Lecture notes: how a nanobody's side chains meet a helical face of a HIT family protein

The surface this binder covers belongs to a HIT family protein from Halobacteria, a member of the family named for its histidine triad motif. It is built mostly from one side of the target's helices, with a strand edge and some loop residues alongside. The binder is a nanobody, a single antibody domain that reaches its target mainly through three loops, CDR1, CDR2 and CDR3. Everything below is computed: the structures are models of the two proteins together, and the binding outcomes are predictions drawn from those models, not laboratory measurements.

The target's sequence: MSDCVFCEIVADAESAHRLYEDDRTLAVLDDAPAATGHALVVPKAHHETLTDMPGDLASAVFWTVQRVAAGIEDALDPDGVSVVQSNGAAAGQEIGHAHVHVVPRHGDDDVTVSWPDDGEVDAETARRLRDAL

The starting nanobody: QVKLQESGGGLVQPGGSLRLSCASSVPLSRFTAVGWYRQAPGKQRELVAGILKSGSTRYADSVKGRFTISRDDAKNTVFLQMNSLTTEDTAVYYCNASRLVGLDYEEYWGQGTQVTVSS

The predicted pose of the binder on its target:
């Protein structure tokens, strides 16, 4: 048995409320949602992070994200939608299978997606990043 | 009750073109996404092209640059223009439409139209 809950959901060995499925991607409701309609989008193939995924699979995943977000807008009329994908434990990734959160937002909700904004731009860091791209 | 009806399939020579149409019994604005899938003999059904209500499109890599999806909301019709056809495009093509109603996913399929690319 895999230790990955998303692989188990993809294999239909773990139950989930499915929202959309194609040959490469799956969307389900989060079973501990931050908001009504909080969805997760995953590649069916097991890849731990966004950068591990082949480019065509990453593209398929993010089109499904766009589709789910649009569906949430139509069905729930939220004030906004947050799309969050984290890679690595320091970023808050708890499950080692890439997954994208699609979270309906409302003006006074208690969902928090934030980071400090008091850093400064470092031109040497920018140069190093450009050289690596 | 939602009905989707495809038309425009047929036999065409390699390099040729076809235009598929999918007429919806309800306004397309009721759907989040509409699109085209295909299934070749012995293969899994695959997404060919999709278009969201916003106009955002996606294409399978195998058809990019050759196929164009579009929609005419006034006529409740979705189109797939297929150019530069090859024998690998031979399949039954299905119109698909979907939406969320609350948190329930609703999906509708046409009956399919055969496209055969053969010399």
């Amino acid at each position: 048995m895999s230790d990955c809950v998303f692989c188990e959901i993809v294999a239909d060995a773990e139950s989930a409320h499915r929202l959309y499925e194609d040959d490469r991607t799956l969307a389900v409701l989060d079973d501990a949602p931050a908001a009504t309609g909080h969805a997760l989008v995953v590649p069916k193939a097991h890849h731990e992070t966004l950068t591990d995924m082949p480019g065509d699979l990453a593209s398929a995943v993010f089109w499904t994200v766009q589709r789910v977000a649009a569906g949430i807008e139509d069905a729930l009329d939220p004030d906004g939608v947050s799309v969050v994908q984290s890679n690595g434990a320091a970023a808050g990734q708890e499950i080692g299978h890439a997954h994208v959160h699609v979270v309906p937002r409302h003006g006074d909700d208690d969902v928090t997606v934030s980071w400090p904004d008091d850093g400064e731009v470092d031109a040497e860091t920018a140069r190093r990043l450009r050289d690596a791209l | 009750q939602v009905k989707l009806q495809e038309s425009g399939g047929g036999l065409v020579q390699p390099g040729g073109s076809l235009r598929l149409s999918c007429a919806s019994s309800v306004p397309l604005s009721r759907f989040t996404a509409v699109g085209w899938y295909r299934q070749a003999p012995g293969k899994q059904r695959e997404l060919v092209a999709g278009i969201l209500k916003s106009g955002s499109t996606r294409y399978a890599d195998s058809v990019k640059g050759r196929f164009t999806i579009s929609r005419d909301d006034a006529k409740n019709t979705v189109f797939l223009q297929m150019n530069s056809l090859t024998t690998e495009d031979t399949a039954v093509y299905y119109c698909n439409a979907s939406r969320l109603v609350g948190l329930d996913y609703e999906e509708y399929w046409g009956q399919g139209t055969q496209v055969t690319v053969s010399s």

Residues are numbered sequentially along each chain. On the target, W63, Q66, R67, A70 and G71 lie along helix, while L19 and Y20 sit on a strand. The patch is mixed in character. W63, A70, L76 and L19 offer greasy surface, R67 carries positive charge, and D56 and D74 carry negative charge.

The starting nanobody meets this patch with all three loops. From CDR1, T32 rests against A70 and A33 against R67. From CDR2, L52 packs against W63, Q66 and R67, K53 forms a salt bridge with D74, S56 hydrogen-bonds to Q66, and R58 lies over A60 and W63. From CDR3, S98 hydrogen-bonds to R67, while L100, L103 and Y105 cover G71, L76 and the L19/Y20 pair respectively. The framework residue Y37 hydrogen-bonds to Y20, and D61 sits near D56, two negative charges side by side. In each round, one change is made to the incumbent, the best design so far, and the result is compared with it.

Round 1 makes the change D104E in CDR3. In the incumbent, D104 has no lasting contact with the target. The variant is predicted to be neutral for binding, so the incumbent stays. E104 finds no lasting contact either, although T32 now also rests against R67. Glutamate keeps the negative charge and is only slightly longer, which probably explains why so little happens.

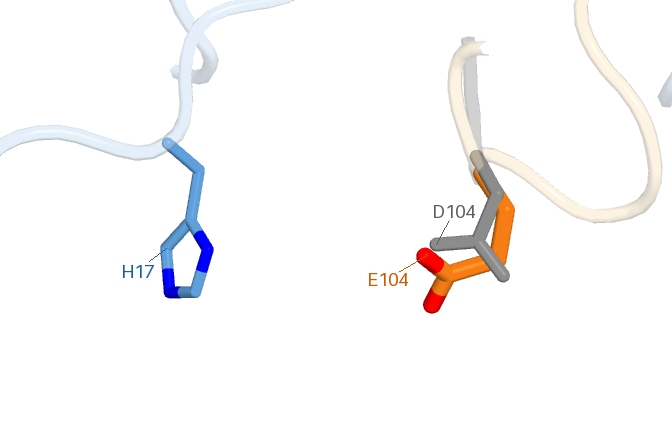
Close-up of D104E, with the old side chain in gray, the new one in orange and the target's H17 in blue. Here and below, any dashes link polar atoms that lie close in one sampled model; the description keeps to bonds found in a majority of the models.

Round 2 makes the change S98G, also in CDR3. S98 hydrogen-bonds to the target's R67, and glycine has no side chain with which to do so. Grafting S98G onto the incumbent is predicted to improve its grip on the target by a large margin, and the change is carried forward. G98 only grazes R67, while L103 elsewhere in the loop gains a contact with L29. A plausible reading is that the loop benefits more from the space and freedom glycine allows than it loses with one hydrogen bond.

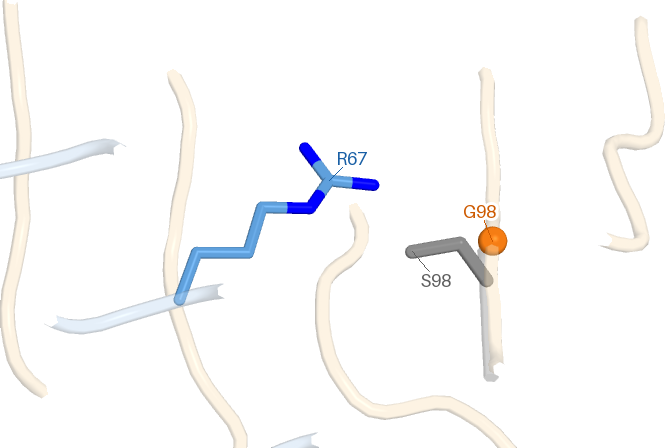
Close-up of S98G, with the target's R67.

Round 3 makes the change G102I. G102 is a CDR3 glycine that lightly brushes A75 and L76 on the target, and isoleucine puts a branched, greasy side chain in its place. Predicted recognition of the target is far poorer than in the incumbent, which is kept. The model no longer settles on a trustworthy placement for the binder, so there are no new contacts to interpret. The likely problem is isoleucine's branched bulk in a spot that held no side chain.

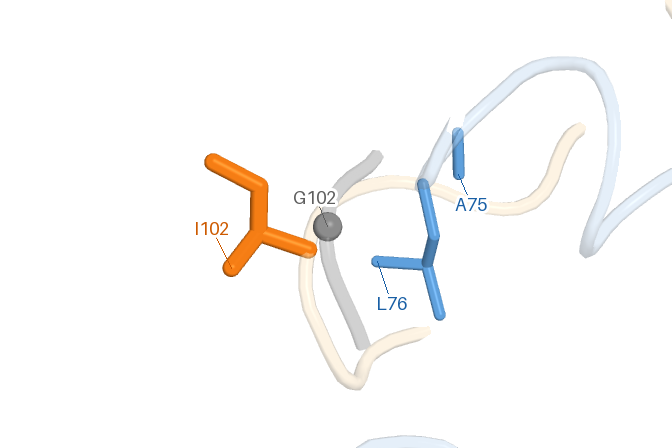
Close-up of G102I, with the target's A75 and L76.

Round 4 makes the change R58H in CDR2. In the incumbent, R58 forms a salt bridge with the target's D22 and lies against A60 and W63. Histidine is shorter and carries a ring. In silico, R58H should raise affinity for the target, a plain gain, and it joins the incumbent. H58 gives up the salt bridge and the A60 contact, keeps W63 and adds S59. Elsewhere, T32 gains a hydrogen bond to D74, and the framework residues Q44 and E46 come to rest against D23. The ring may simply suit the aromatic face of W63, but the shifts elsewhere could matter as much.

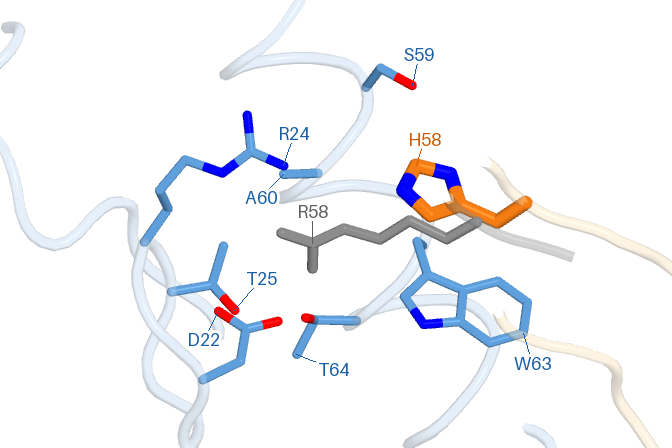
Close-up of R58H, with target residues including D22, S59, A60 and W63.

Round 5 makes the change Y105M at the far end of CDR3. Y105 packs against L19 and Y20 and now also hydrogen-bonds to R67. Methionine is greasy and flexible, with no hydroxyl group. The variant's grip on the target is predicted to be looser than before, so Y105 remains. M105 still covers L19 and Y20 but loses the hydrogen bond, and D61 loses its contact with D56. The missing hydrogen bond is an obvious suspect, though one variant cannot convict it.

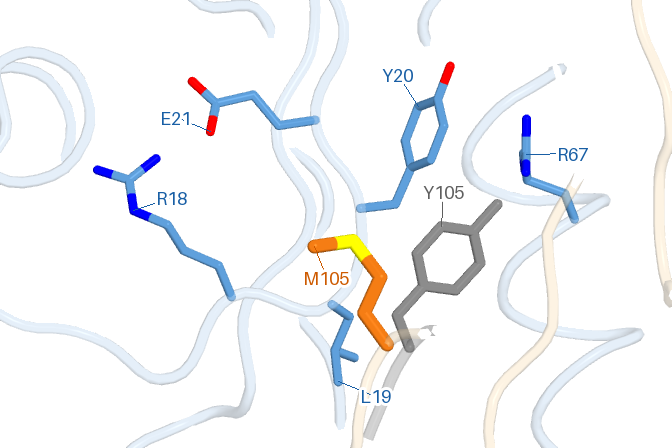
Close-up of Y105M, with target residues including L19, Y20 and R67.

Round 6 makes the change Y105F at the same position. It is close to a clean test, since phenylalanine keeps tyrosine's ring and removes only the hydroxyl. The change is predicted to be neutral for binding, and the incumbent is unchanged. F105 packs on L19 and Y20 just as tyrosine does, without the hydrogen bond to R67. That bond therefore seems to contribute little, and its loss is a weak explanation for methionine's poorer result.

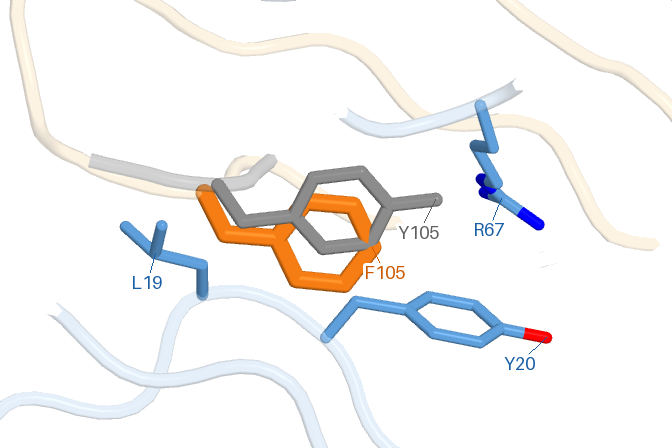
Close-up of Y105F, with the target's L19, Y20 and R67.

Round 7 makes the change D104N, returning to the position from round 1. D104 now sits at the margin of the target's H17, with only slight contact. Asparagine is nearly the same size but uncharged. Grafting D104N onto the incumbent is predicted to leave its grip on the target unchanged, and aspartate stays. N104 has the same faint contact with H17. In these models, neither the length nor the charge of this side chain appears to count for much.

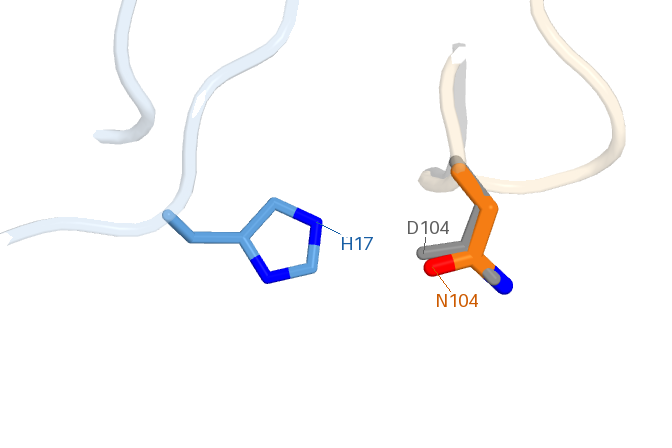
Close-up of D104N, with the target's H17.

Round 8 makes the change G98R, placing a long, positively charged side chain where the incumbent has a glycine that only skims R67. Predicted recognition of the target is far poorer than in the incumbent, and G98 is retained. No dependable pose emerges for the variant. Arginine brings both bulk and a positive charge close to the target's own arginine, and either could be to blame.

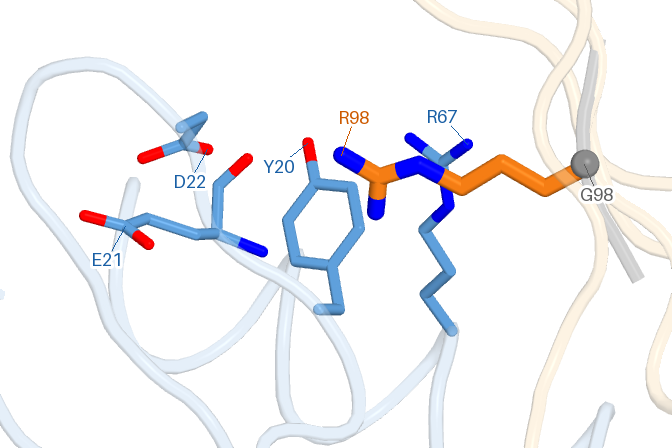
Close-up of G98R, laid onto the earlier design's pose, with the target's Y20, E21, D22 and R67.

Round 9 makes the change L100S in CDR3. L100 packs against G71 and I72 on the target's helical face, and serine is smaller and polar. In silico, L100S should lower affinity for the target, and by a large margin, so leucine stays. The modelled complex loses its well-defined arrangement. The simplest inference is that this greasy stretch of helix needs a greasy partner, which serine cannot supply.

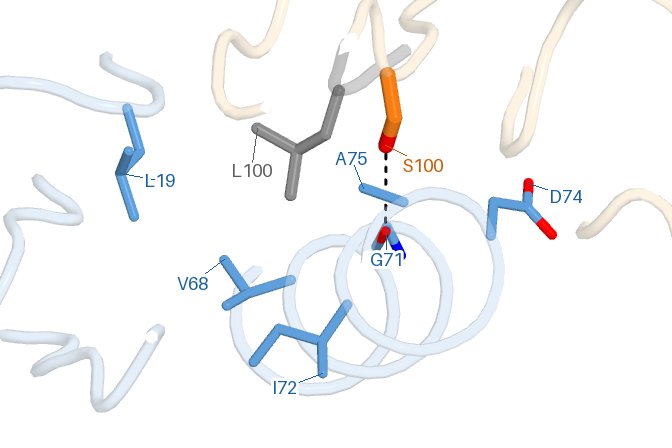
Close-up of L100S, with target residues including G71, I72 and A75.

Round 10 makes the change Y105L. The incumbent's tyrosine still covers L19 and Y20 and hydrogen-bonds to R67, while leucine is smaller, greasy and not aromatic. The variant's grip on the target is predicted to be tighter than before, a plain improvement, and L105 enters the incumbent. L105 keeps L19 but gives up both Y20 and R67. Nearby, L103 gains G37 while L100 loses I72. The contact list, shorter at this position, does not explain the gain, nor why leucine does better than methionine.

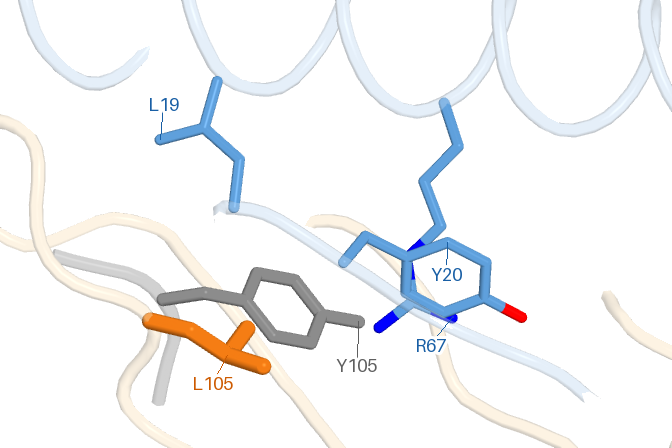
Close-up of Y105L, with the target's L19, Y20 and R67.

Round 11 makes the change G98N, giving the glycine position a small polar side chain. G98 itself has only marginal contact with R67. The variant is predicted to be strongly destabilizing for binding, so the glycine is kept. Yet N98 does hydrogen-bond to R67, and Y37 gains a hydrogen bond to R67 as well, while A33 loses its packing there. More polar contacts have not meant a better prediction, which suggests that a side chain here costs more than its bond returns.

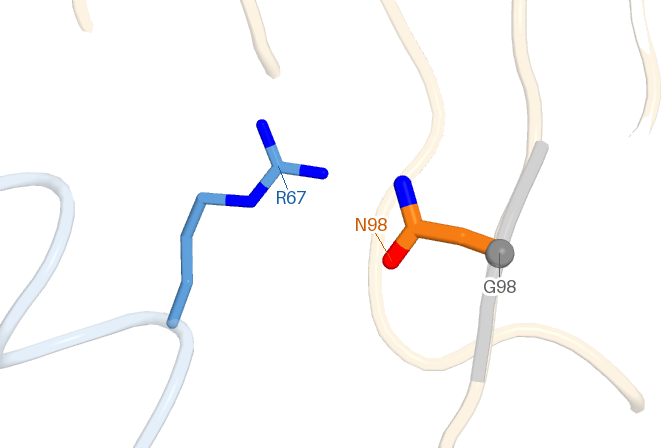
Close-up of G98N, with the target's R67.

Round 12 makes the change L52F in CDR2. L52 lies against W63, Q66 and R67, in the middle of the helical surface. Phenylalanine is also greasy but larger, with a flat ring. Grafting L52F onto the incumbent is predicted to loosen its grip on the target severely, and L52 stays. The model offers no reliable pose. Since greasy character is preserved, the ring's extra size is the likelier fault.

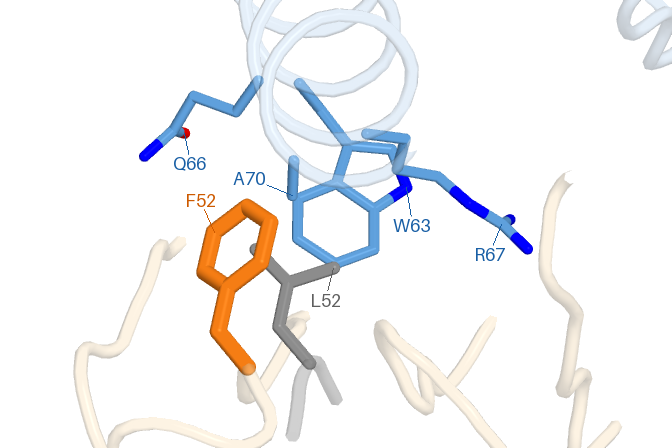
Close-up of L52F, with the target's W63, Q66, R67 and A70.

Round 13 makes the change A33V in CDR1. A33 packs against R67, and valine is a slightly larger greasy residue. Predicted recognition of the target is equal to that of the incumbent, which keeps its alanine. V33 holds R67 and reaches W63 too, and Y37 gains a hydrogen bond to R67. The modest extra bulk is evidently tolerated, but the added contacts bring no predicted benefit.

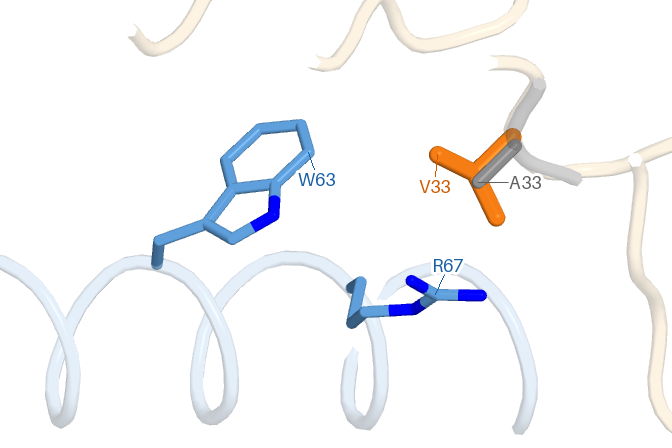
Close-up of A33V, with the target's W63 and R67.

Round 14 makes the change G98D, which sets a negative charge beside the positively charged R67, where glycine offers only a light touch. In silico, G98D should lower affinity for the target by a large margin, and glycine remains. The expected salt bridge between D98 and R67 does form in the model. Even a well-matched charge does not rescue this position, in keeping with the idea that the loop needs glycine itself.

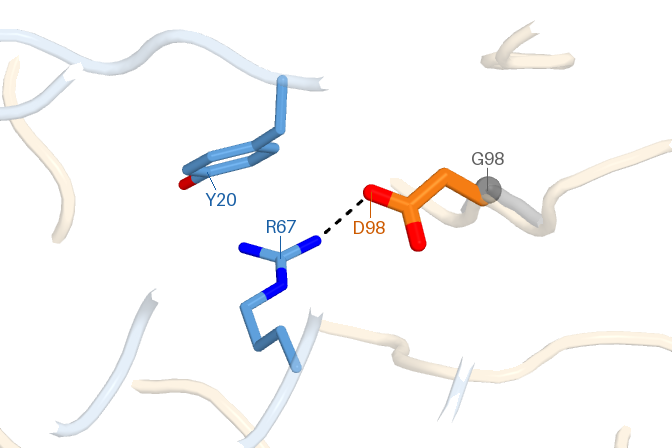
Close-up of G98D, with the target's Y20 and R67.

Round 15 makes the change G102N, revisiting the glycine that brushes A75 and L76. Asparagine is polar and lacks isoleucine's branch next to the backbone. The variant's grip on the target is predicted to be no tighter or looser than before, and G102 stays. N102 makes no lasting contact, and L105 shifts its packing from L19 to Y20. So this position can accept a side chain, though not every kind.

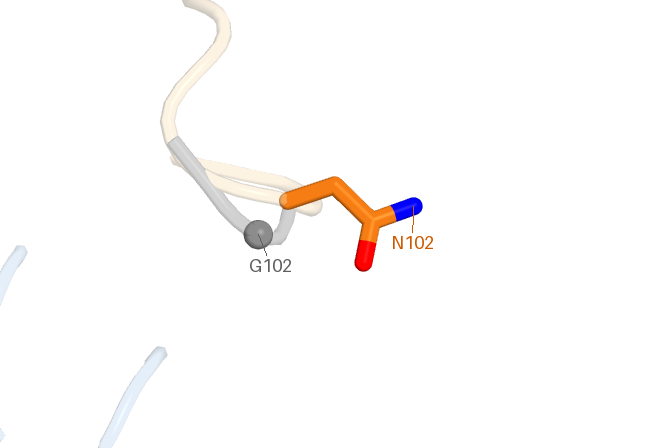
Close-up of G102N, where no target residue is close enough to be drawn.

Round 16 makes the change G98R once more, now in an incumbent that carries L105 rather than Y105. G98 still makes only slight contact with R67. The variant is again predicted to be strongly destabilizing for binding, and the glycine is kept. Once more there is no pose to trust. The change at 105 has not made room for arginine, or made it welcome.

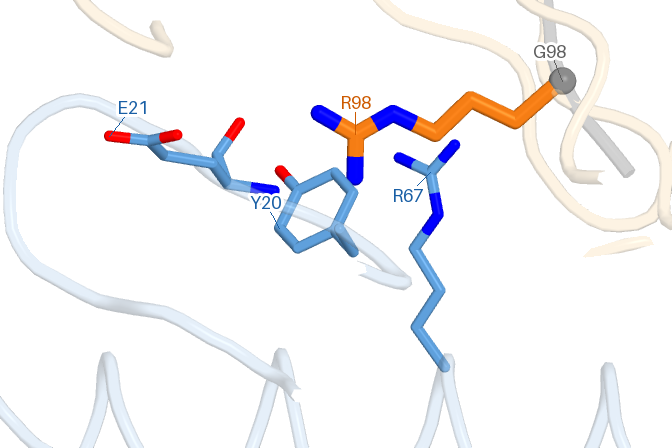
Close-up of G98R, laid onto the earlier design's pose, with the target's Y20, E21 and R67.

The best design overall is therefore the incumbent from round 10, which differs from the starting nanobody by S98G, R58H and Y105L. It is predicted to bind far better than the start, and its modelled interface is confident.

The best design's sequence: QVKLQESGGGLVQPGGSLRLSCASSVPLSRFTAVGWYRQAPGKQRELVAGILKSGSTHYADSVKGRFTISRDDAKNTVFLQMNSLTTEDTAVYYCNAGRLVGLDLEEYWGQGTQVTVSS

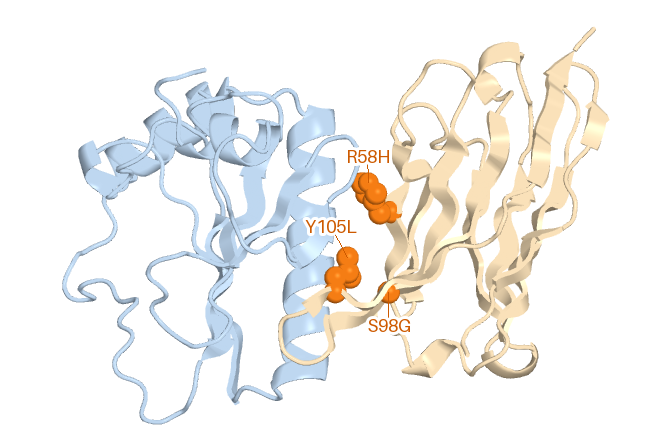
The whole final complex, with the target in pale blue, the binder in pale orange and the side chains that differ from the start as orange spheres.

What, then, does this target want from a binder? The predictions favor a greasy core set against the helices. L52 on W63, Q66 and R67, and L100 on G71, carry much of it: a larger ring at 52 and a small polar residue at 100 both fail badly. L103, on L29, G37 and L76, looks like part of the same core, though it is never varied. At 105, facing L19, leucine is favored, an aromatic ring is acceptable and methionine is poorer, for reasons the contacts leave open.

Around this core sit polar partners. K53 pairs with D74, T32 hydrogen-bonds to D74, and S56 hydrogen-bonds to Q66. These suit the chemistry opposite them but are untested. At 58, beside W63, histidine is preferred to arginine, even at the cost of a salt bridge.

The firmest lesson is at 98, where glycine outranks serine, asparagine, aspartate and arginine, whether or not they bond to R67. Position 102 tolerates asparagine but not isoleucine, and positions 33 and 104 accept small changes without gain. What to avoid, then, is filling position 98 for the sake of one more contact, enlarging L52, or making L100 polar. E46 near D23 and D61 near D56 still place like charges together, and remain open questions.